The target was a DUF1854 domain-containing protein from Oscillospiraceae.

Target sequence: MNDIHLLDPAELFFSLDENGIVSLRYEGKDYAPVQLIRLFPFRAKDEYIAVRVDKEEIGIIEKLSSLPADQQKLLNDYLSYKYFIPQIQKVDKVEEKLGYVYMDIHTLMGDKTICIADASTNVRQIKEDYITIIDVQGNRYYLNGLEGLEKKTRRIIELYL

Starting minibinder sequence: SNEYAPDIGFFLNFVATEERREFREEVGEDPSEEEREEFEEELGEILTRLFELQLAIVDRIEQ

Here is the predicted structure of the unmutated complex.
């Protein structure tokens, strides 16, 4: 069925334990561990949050702003951590080998070489100055525009946009 | 044209990646053929349902 099941914000009560496990009490039932999934992480990060437990779809939170302040903070902390994407601050080298793209990147979390398969799929421009990159291990990075890149690197990345 | 299109593409890859990571952590490096097939079927069902939700929501917003 294609019905959207919007949850009643007055009936939602989320809890977070010391290990980062989220639980939910909804309509007299207890659920854990809860998966919270942003359906629109870029355009509407605080709206339409899917709630799932053990392969069961509980429903959708239409707007986080409809919840009490303490519930909003709990959910925002969880989602911000889950959806954190480190920024690429500098790219030293870009090389294409056998259909893979290798990049030597600098981030606040450290420097590393990442490998990107199928760059036309895994290098995406989300908006004007926001480009996401997903490596073969599933790690995510973003570029805040192309202006700070060397010409060669910029040209290579632009081929996939 | 839909301003949510970038979210849809990124979202499906994000969910698939997280589910595969979780599967590897649960069953290890050498899952049985049955475990792999069951996981891929379940992943496909989850991704299909979430994609249907995205489309339905976008349709309501554009009304």
């Amino acid at each position: 069925m294609n019905d959207i099941h919007l949850l009643d914000p007055a009936e939602l009560f989320f809890s977070l334990d010391e290990n980062g496990i989220v639980s939910l009490r909804y309509e007299g039932k207890d659920y854990a561990p809860v998966q919270l999934i942003r359906l629109f992480p870029f355009r509407a990060k605080d709206e339409y949050i899917a709630v799932r437990v053990d392969k069961e779809e509980i429903g959708i939170i239409e707007k986080l702003s409809s919840l009490p302040a303490d519930q909003q903070k709990l959910l925002n902390d969880y989602l911000s951590y889950k959806y954190f994407i480190p920024q690429i601050q500098k790219v030293d080298k870009v090389e294409e080998k056998l259909g893979y793209v290798y990049m030597d990147i600098h981030t606040l979390m450290g420097d590393k070489t990442i490998c990107i398969a199928d760059a036309s799929t895994n290098v995406r421009q989300i908006k004007e100055d926001y480009i996401t990159i997903i490596d073969v291990q599933g790690n995510r990075y973003y570029l805040n525009g192309l202006e700070g890149l060397e010409k060669k690197t910029r040209r290579i990345i632009e081929l996939y946009l | 044209s839909n301003e949510y299109a970038p979210d849809i593409g990124f979202f499906l890859n994000f969910v698939a990646t997280e589910e595969r990571r979780e599967f590897r952590e649960e069953v290890g490096e050498d899952p049985s053929e049955e475990e792999r097939e069951e996981f891929e079927e379940e992943l496909g069902e989850i991704l299909t349902r979430l994609f249907e939700l995205q489309l339905a929501i976008v349709d309501r917003i554009e009304q």

All structures and effects on binding were computed rather than measured, and reflect how a predictive model judged each interface.

Round 1 tested E18Q in the binder's first helix, where the glutamate formed a salt bridge with target R140. With this replacement, the binder was predicted to bind as before. The glutamine only grazed target K82 and R140, which suggested that the salt bridge was dispensable. The starting design remained the current lead.

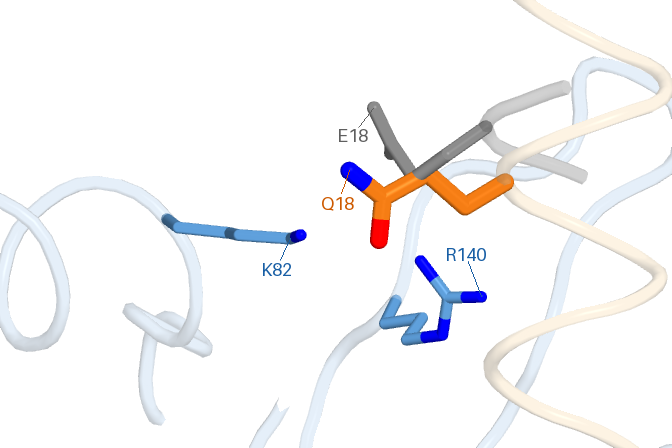
E18Q near target K82 and R140, with the old side chain in gray, the new one in orange and target residues in blue. Here and below, any dashes link polar atoms that lie close in one sampled model; the text counts only contacts that most of the models share.

Round 2 tested I46F in the second helix, where the isoleucine lay against target R52. The binder with I46F was predicted to outbind the current lead. The phenylalanine kept that contact and also reached target I37, while binder L53 gained a contact with target L39. The larger ring probably covered more nonpolar surface on this target strand. I46F was carried forward.

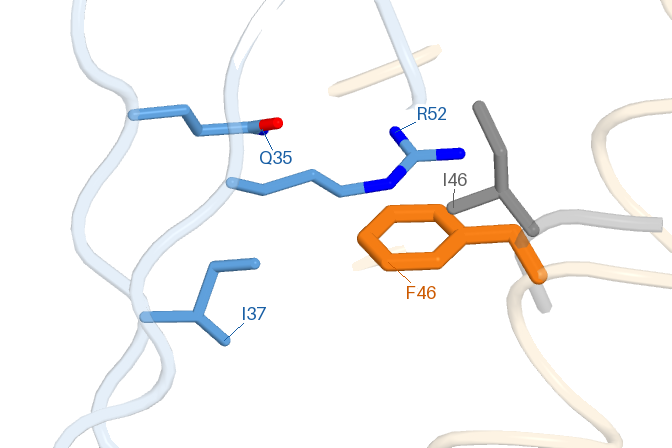
I46F with target Q35, I37 and R52.

Round 3 introduced L53K at a second-helix leucine that touched target L39 and I60. In silico, the replacement lowered the expected affinity. The lysine stayed against I60 and formed a salt bridge with target E57, but lost L39. Binder R49 also lost its hydrogen bond to the backbone of target D3, and binder E18 its salt bridge. In this background, the new charge pair apparently did not make up for those losses, and the leucine was retained.

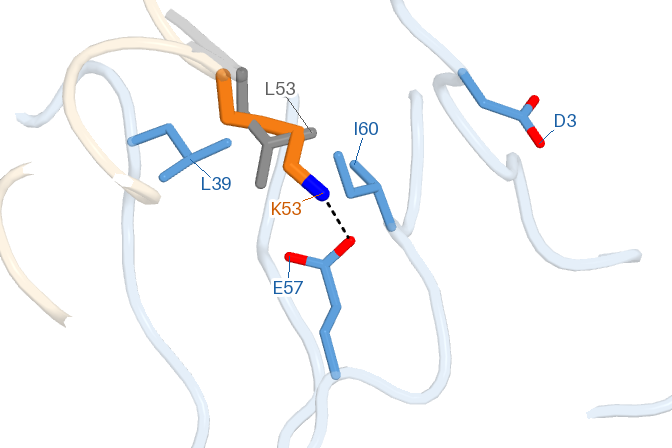
L53K with target D3, L39, E57 and I60.

Round 4 tested E18L, removing the glutamate that lay against target R140 and paired with its charge. The variant was predicted to bind more loosely and was set aside. The leucine rested against target K82 instead. Since glutamine had been tolerated, the cost probably came less from losing the charge than from placing a nonpolar group beside two basic side chains.

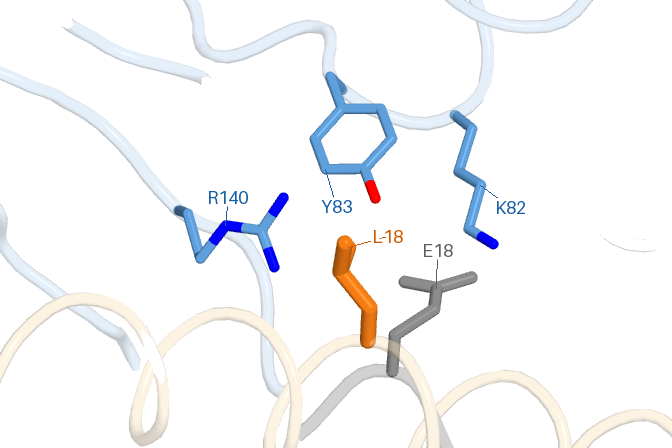
E18L with target K82, Y83 and R140.

Round 5 combined Q54A+I61L in the second helix. Binder Q54 had touched target F40 and hydrogen-bonded to the backbone of target L39, while binder I61 had touched target Y48. The double variant was predicted to outperform the current lead and replaced it. The alanine made only light contact with F40, and the leucine stayed against Y48. Binder V15 gained target I37 as binder F46 lost it, and binder E18 switched its salt bridge from target R140 to K82. A smaller residue at 54 may have let the helices settle more favorably, but neither replacement was tested alone.

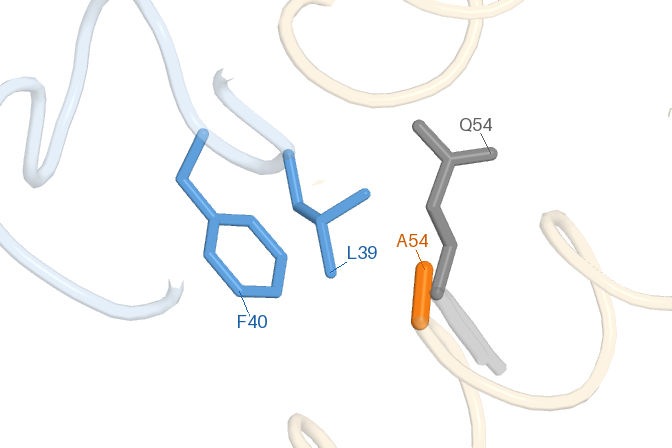
Q54A with target L39 and F40.

Round 6 tested A56V at a second-helix alanine that touched target I4. The replacement left the computed affinity essentially unchanged and was not kept. The valine contacted target N2 as well as I4, and binder T17 and R21 gained hydrogen bonds to target R140 and the G138 backbone, respectively. Extra contact with the target's N-terminal segment seemed to count for little.

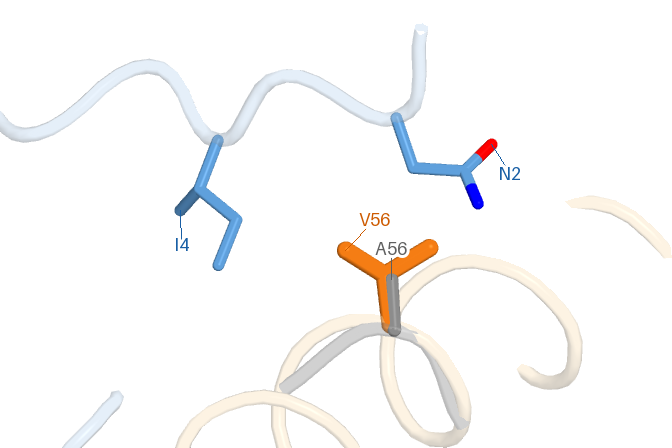
A56V with target N2 and I4.

Round 7 introduced R21K in the first helix, where the arginine only brushed target Q137. The resulting binder was predicted to bind about as tightly as before. The lysine was similarly marginal, although binder T17 gained a hydrogen bond to target R140 and binder F46 reached target K55. Exchanging one long, basic side chain for another probably mattered little at this edge of the interface. The current lead stood.

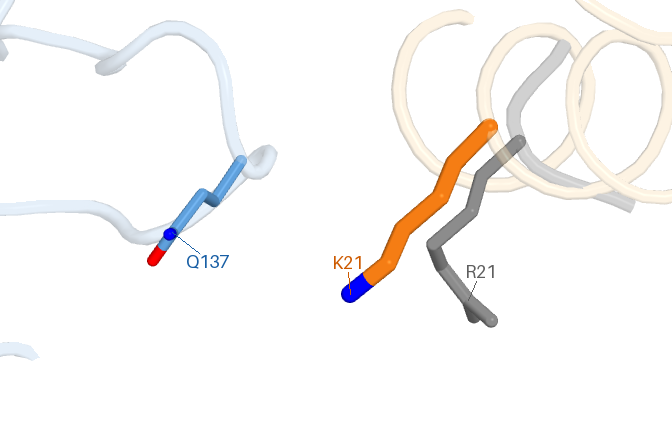
R21K beside target Q137.

Round 8 combined T17M+A54L, one in each helix. Binder T17 had rested against target G138, and binder A54 had lightly touched target F40. The pair was predicted to fall far short of the current lead and was discarded. The methionine met target I134, and the leucine met target L39 and F40. However, binder V15 lost target I37, binder F46 lost target R52, and binder E18 lost its salt bridge with target K82. The added bulk may have disturbed the seating of both helices, though the effect could not be assigned to either replacement.

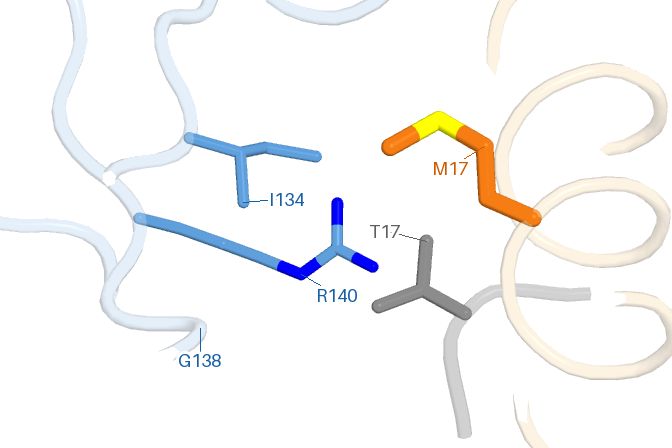
T17M with target I134, G138 and R140.

Round 9 tested F11W in the first helix, where the phenylalanine lay against target I37 and L39. In silico, the expected affinity fell sharply. The tryptophan kept both contacts, added target R38 and P41, and hydrogen-bonded to the R38 backbone. Despite some gains by binder F46 and R49, binder L53 lost target L39, binder L61 lost target Y48, and the E18 salt bridge disappeared. The indole was probably too large to fit without displacing other parts of the binder. It was not retained.

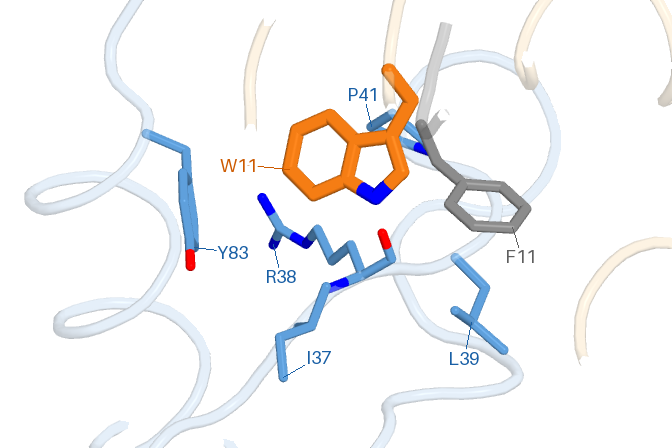
F11W with target I37, R38, L39, P41 and Y83.

Round 10 tested F11T, again replacing the ring that covered target I37 and L39. With threonine in place, the binder was predicted to bind more tightly. The new side chain hydrogen-bonded to the backbone of target R38 and L39. Binder F46 gained target Q35 and I37, and binder R21 bonded to the backbone of target G138. Tryptophan had also reached the R38 backbone, so the advantage probably lay in satisfying backbone groups with a compact side chain. This variant became the current lead.

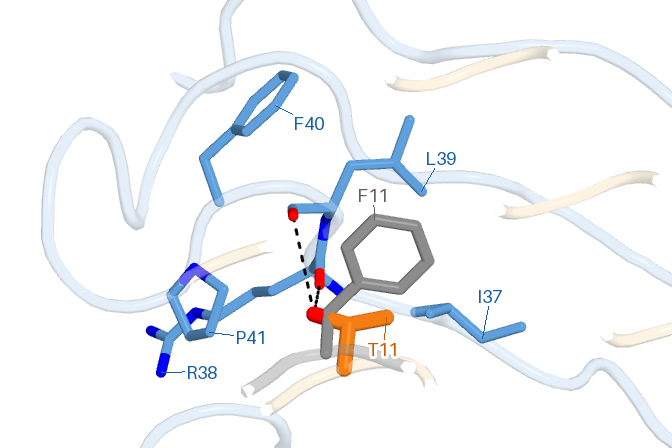
F11T with target I37, R38, L39, F40 and P41.

Round 11 combined E3P+N13Q. Binder E3, in the N-terminal loop, had formed a salt bridge with target R43, while binder N13, in the first helix, had touched target I134 and hydrogen-bonded to target R140. The double variant matched the current lead in predicted binding and was not adopted. The proline stayed against R43 and made a backbone hydrogen bond to it, while the glutamine kept only I134. The lost polar contacts seemed nonessential, although opposing effects could have cancelled.

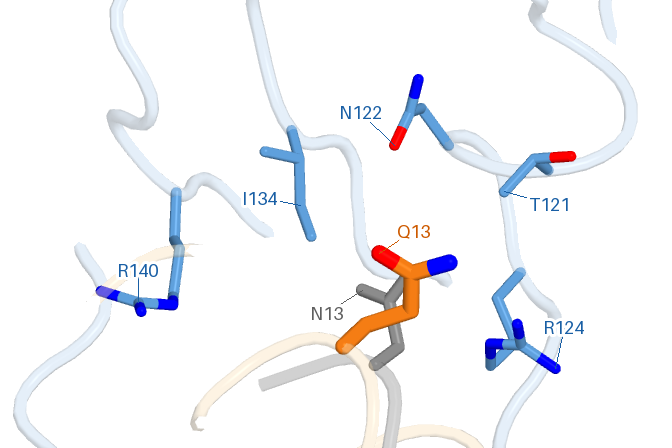
N13Q with target T121, N122, R124, I134 and R140.

Round 12 combined T11E+D59E. Binder T11 had bonded to the backbone of target R38 and L39, whereas binder D59, in the second helix, had no stable target contact. Together, the replacements lowered the computed affinity, and both were dropped. The binder shifted, with E11 lying against target F40, P41 and F42 and bonding to the F42 and R43 backbone, and E59 reaching target M1. Binder Y4 and D7 lost target F40, and binder P6 lost target I126. The longer, charged residue at 11 plausibly pulled the first helix out of position, but its effect was not isolated.

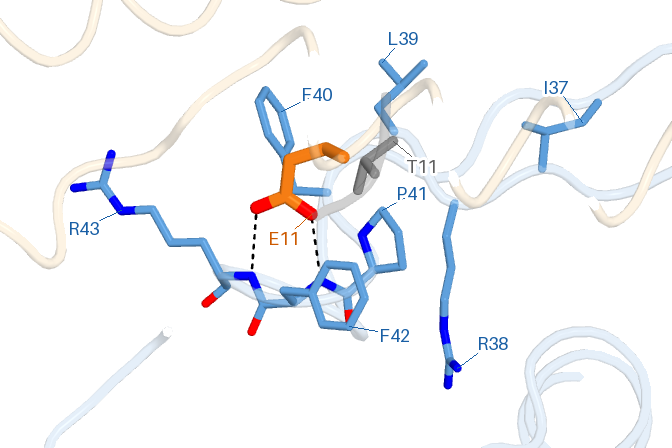
T11E with target I37, R38, L39, F40, P41, F42 and R43.

Round 13 tested R60K near the end of the second helix, where the arginine lay against target I4. Predicted binding was about the same after the replacement. The lysine scarcely reached I4, suggesting that this peripheral contact contributed little. The arginine was retained.

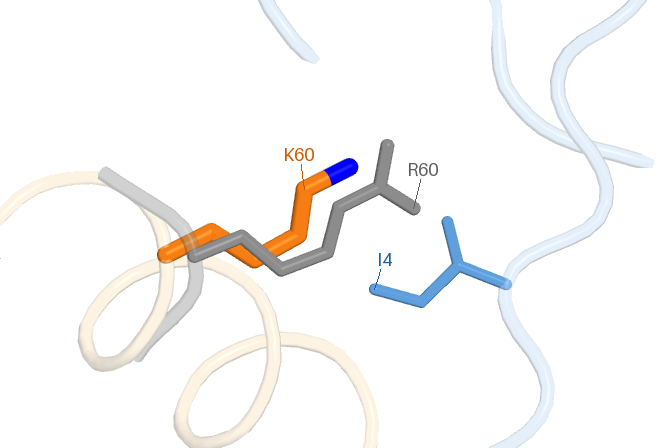
R60K beside target I4.

Round 14 combined E52Q+L53K in the second helix. Binder E52 had no persistent target contact, and binder L53 touched target I4, L39 and I60. This binder was predicted to equal the current lead, which stayed in place. The glutamine grazed target N2. The lysine kept I4 and I60, paired with target E57 and bonded to the backbone of target D3, while binder L50 picked up target L39. That compensation may explain why lysine was tolerated here but not in round 3, although both the background and the neighboring residue differed.

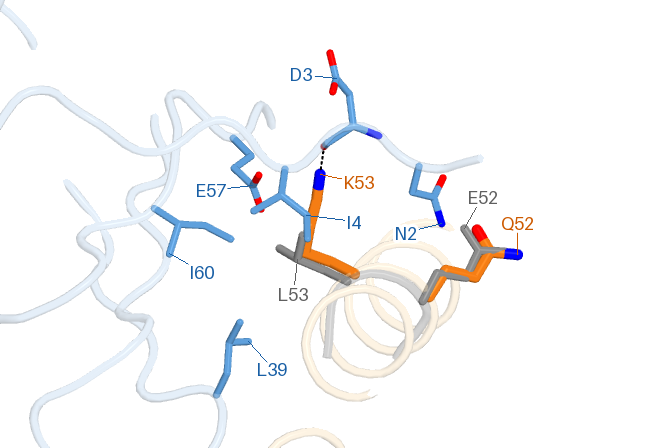
L53K and E52Q with target N2, D3, I4, L39, E57 and I60.

Round 15 tested F10R in the first helix, where the ring was surrounded by target P41, F42, Y83, I85, I126, T132 and R140. In silico, the replacement reduced the expected affinity and was not kept. The arginine retained only P41, F42 and R140, and brought its positive charge close to that of R140. Binder F14 also lost R140. Poorer filling of a largely hydrophobic pocket, together with charge repulsion, was the likely cause.

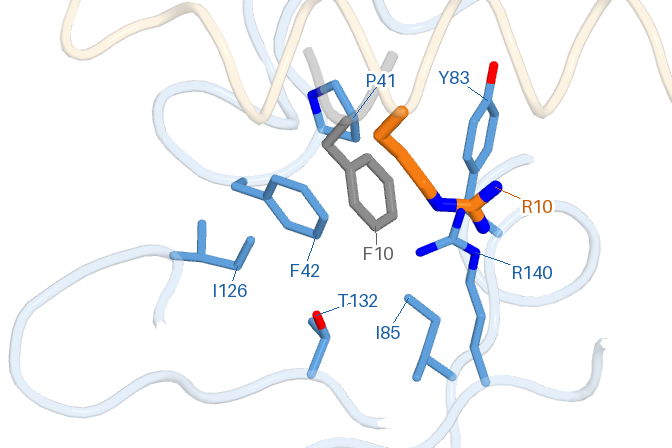
F10R with target P41, F42, Y83, I85, I126, T132 and R140.

Round 16 combined F46W+R60Y in the second helix. Binder F46 had touched target Q35, I37 and R52, and binder R60 had touched target I4. The variant was predicted to bind much as before and was not adopted. The tryptophan kept I37 and R52, while the tyrosine made no lasting contact. Binder E19 gained a salt bridge with target R52, and binder L50 lost target I37. Position 46 appeared to accommodate a larger ring, with no evident benefit in this pairing.

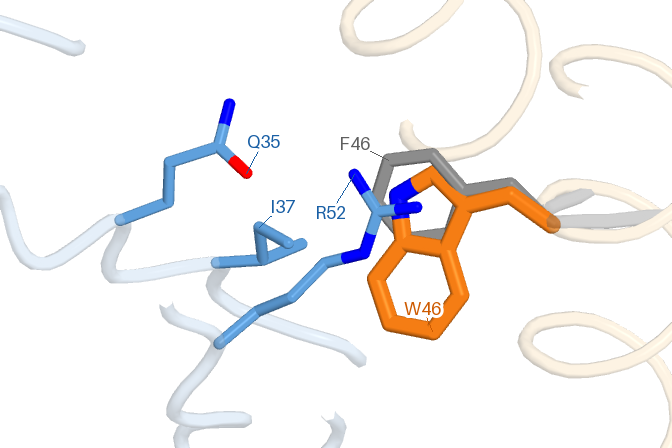
F46W with target Q35, I37 and R52.

The best design overall was the lead from round 10, carrying F11T+I46F+Q54A+I61L. Its predicted binding was far better than that of the starting design, and its interface was modelled with confidence.

Final sequence: SNEYAPDIGFTLNFVATEERREFREEVGEDPSEEEREEFEEELGEFLTRLFELALAIVDRLEQ

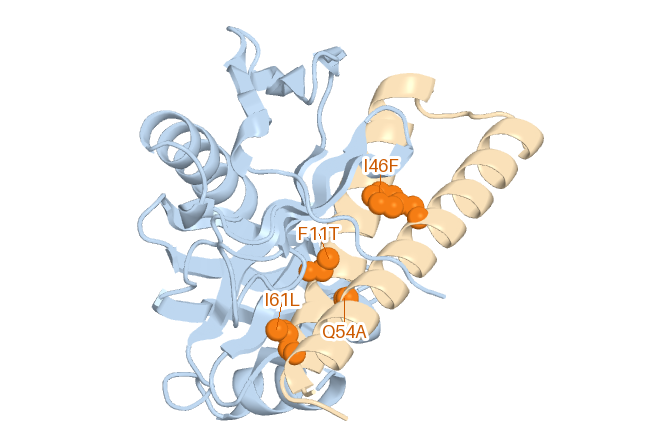
The final complex, with the target in pale blue, the binder in pale orange and side chains that differ from the start as orange spheres.

Overall, the predictions favored a binder that gripped the target's L39–R43 loop and neighboring hydrophobic surfaces with closely fitting side chains. In the first helix, they favored phenylalanine at 10 for the pocket around target P41, F42 and I85, and a small hydrogen-bonding threonine at 11 for the R38 and L39 backbone. Position 18, beside target K82 and R140, was best kept polar. Binder Y4, D7 and F14 also contacted the target, but were never varied.

In the second helix, the predictions favored an aromatic residue at 46 against target I37 and R52, and alanine at 54 beside target F40, the latter tested together with leucine at 61. Leucine at 53 was the safer choice against target L39 and I60, and the unvaried binder I57 covered target I4, F40 and Y48. Positions 21, 56 and 60 tolerated conservative changes without gain. The predictions disfavored arginine at 10, tryptophan at 11, leucine at 18, simultaneous enlargement at 17 and 54, and the T11E+D59E pair. Added contacts at one residue were no guarantee of better predicted binding, especially when others were lost along the helices.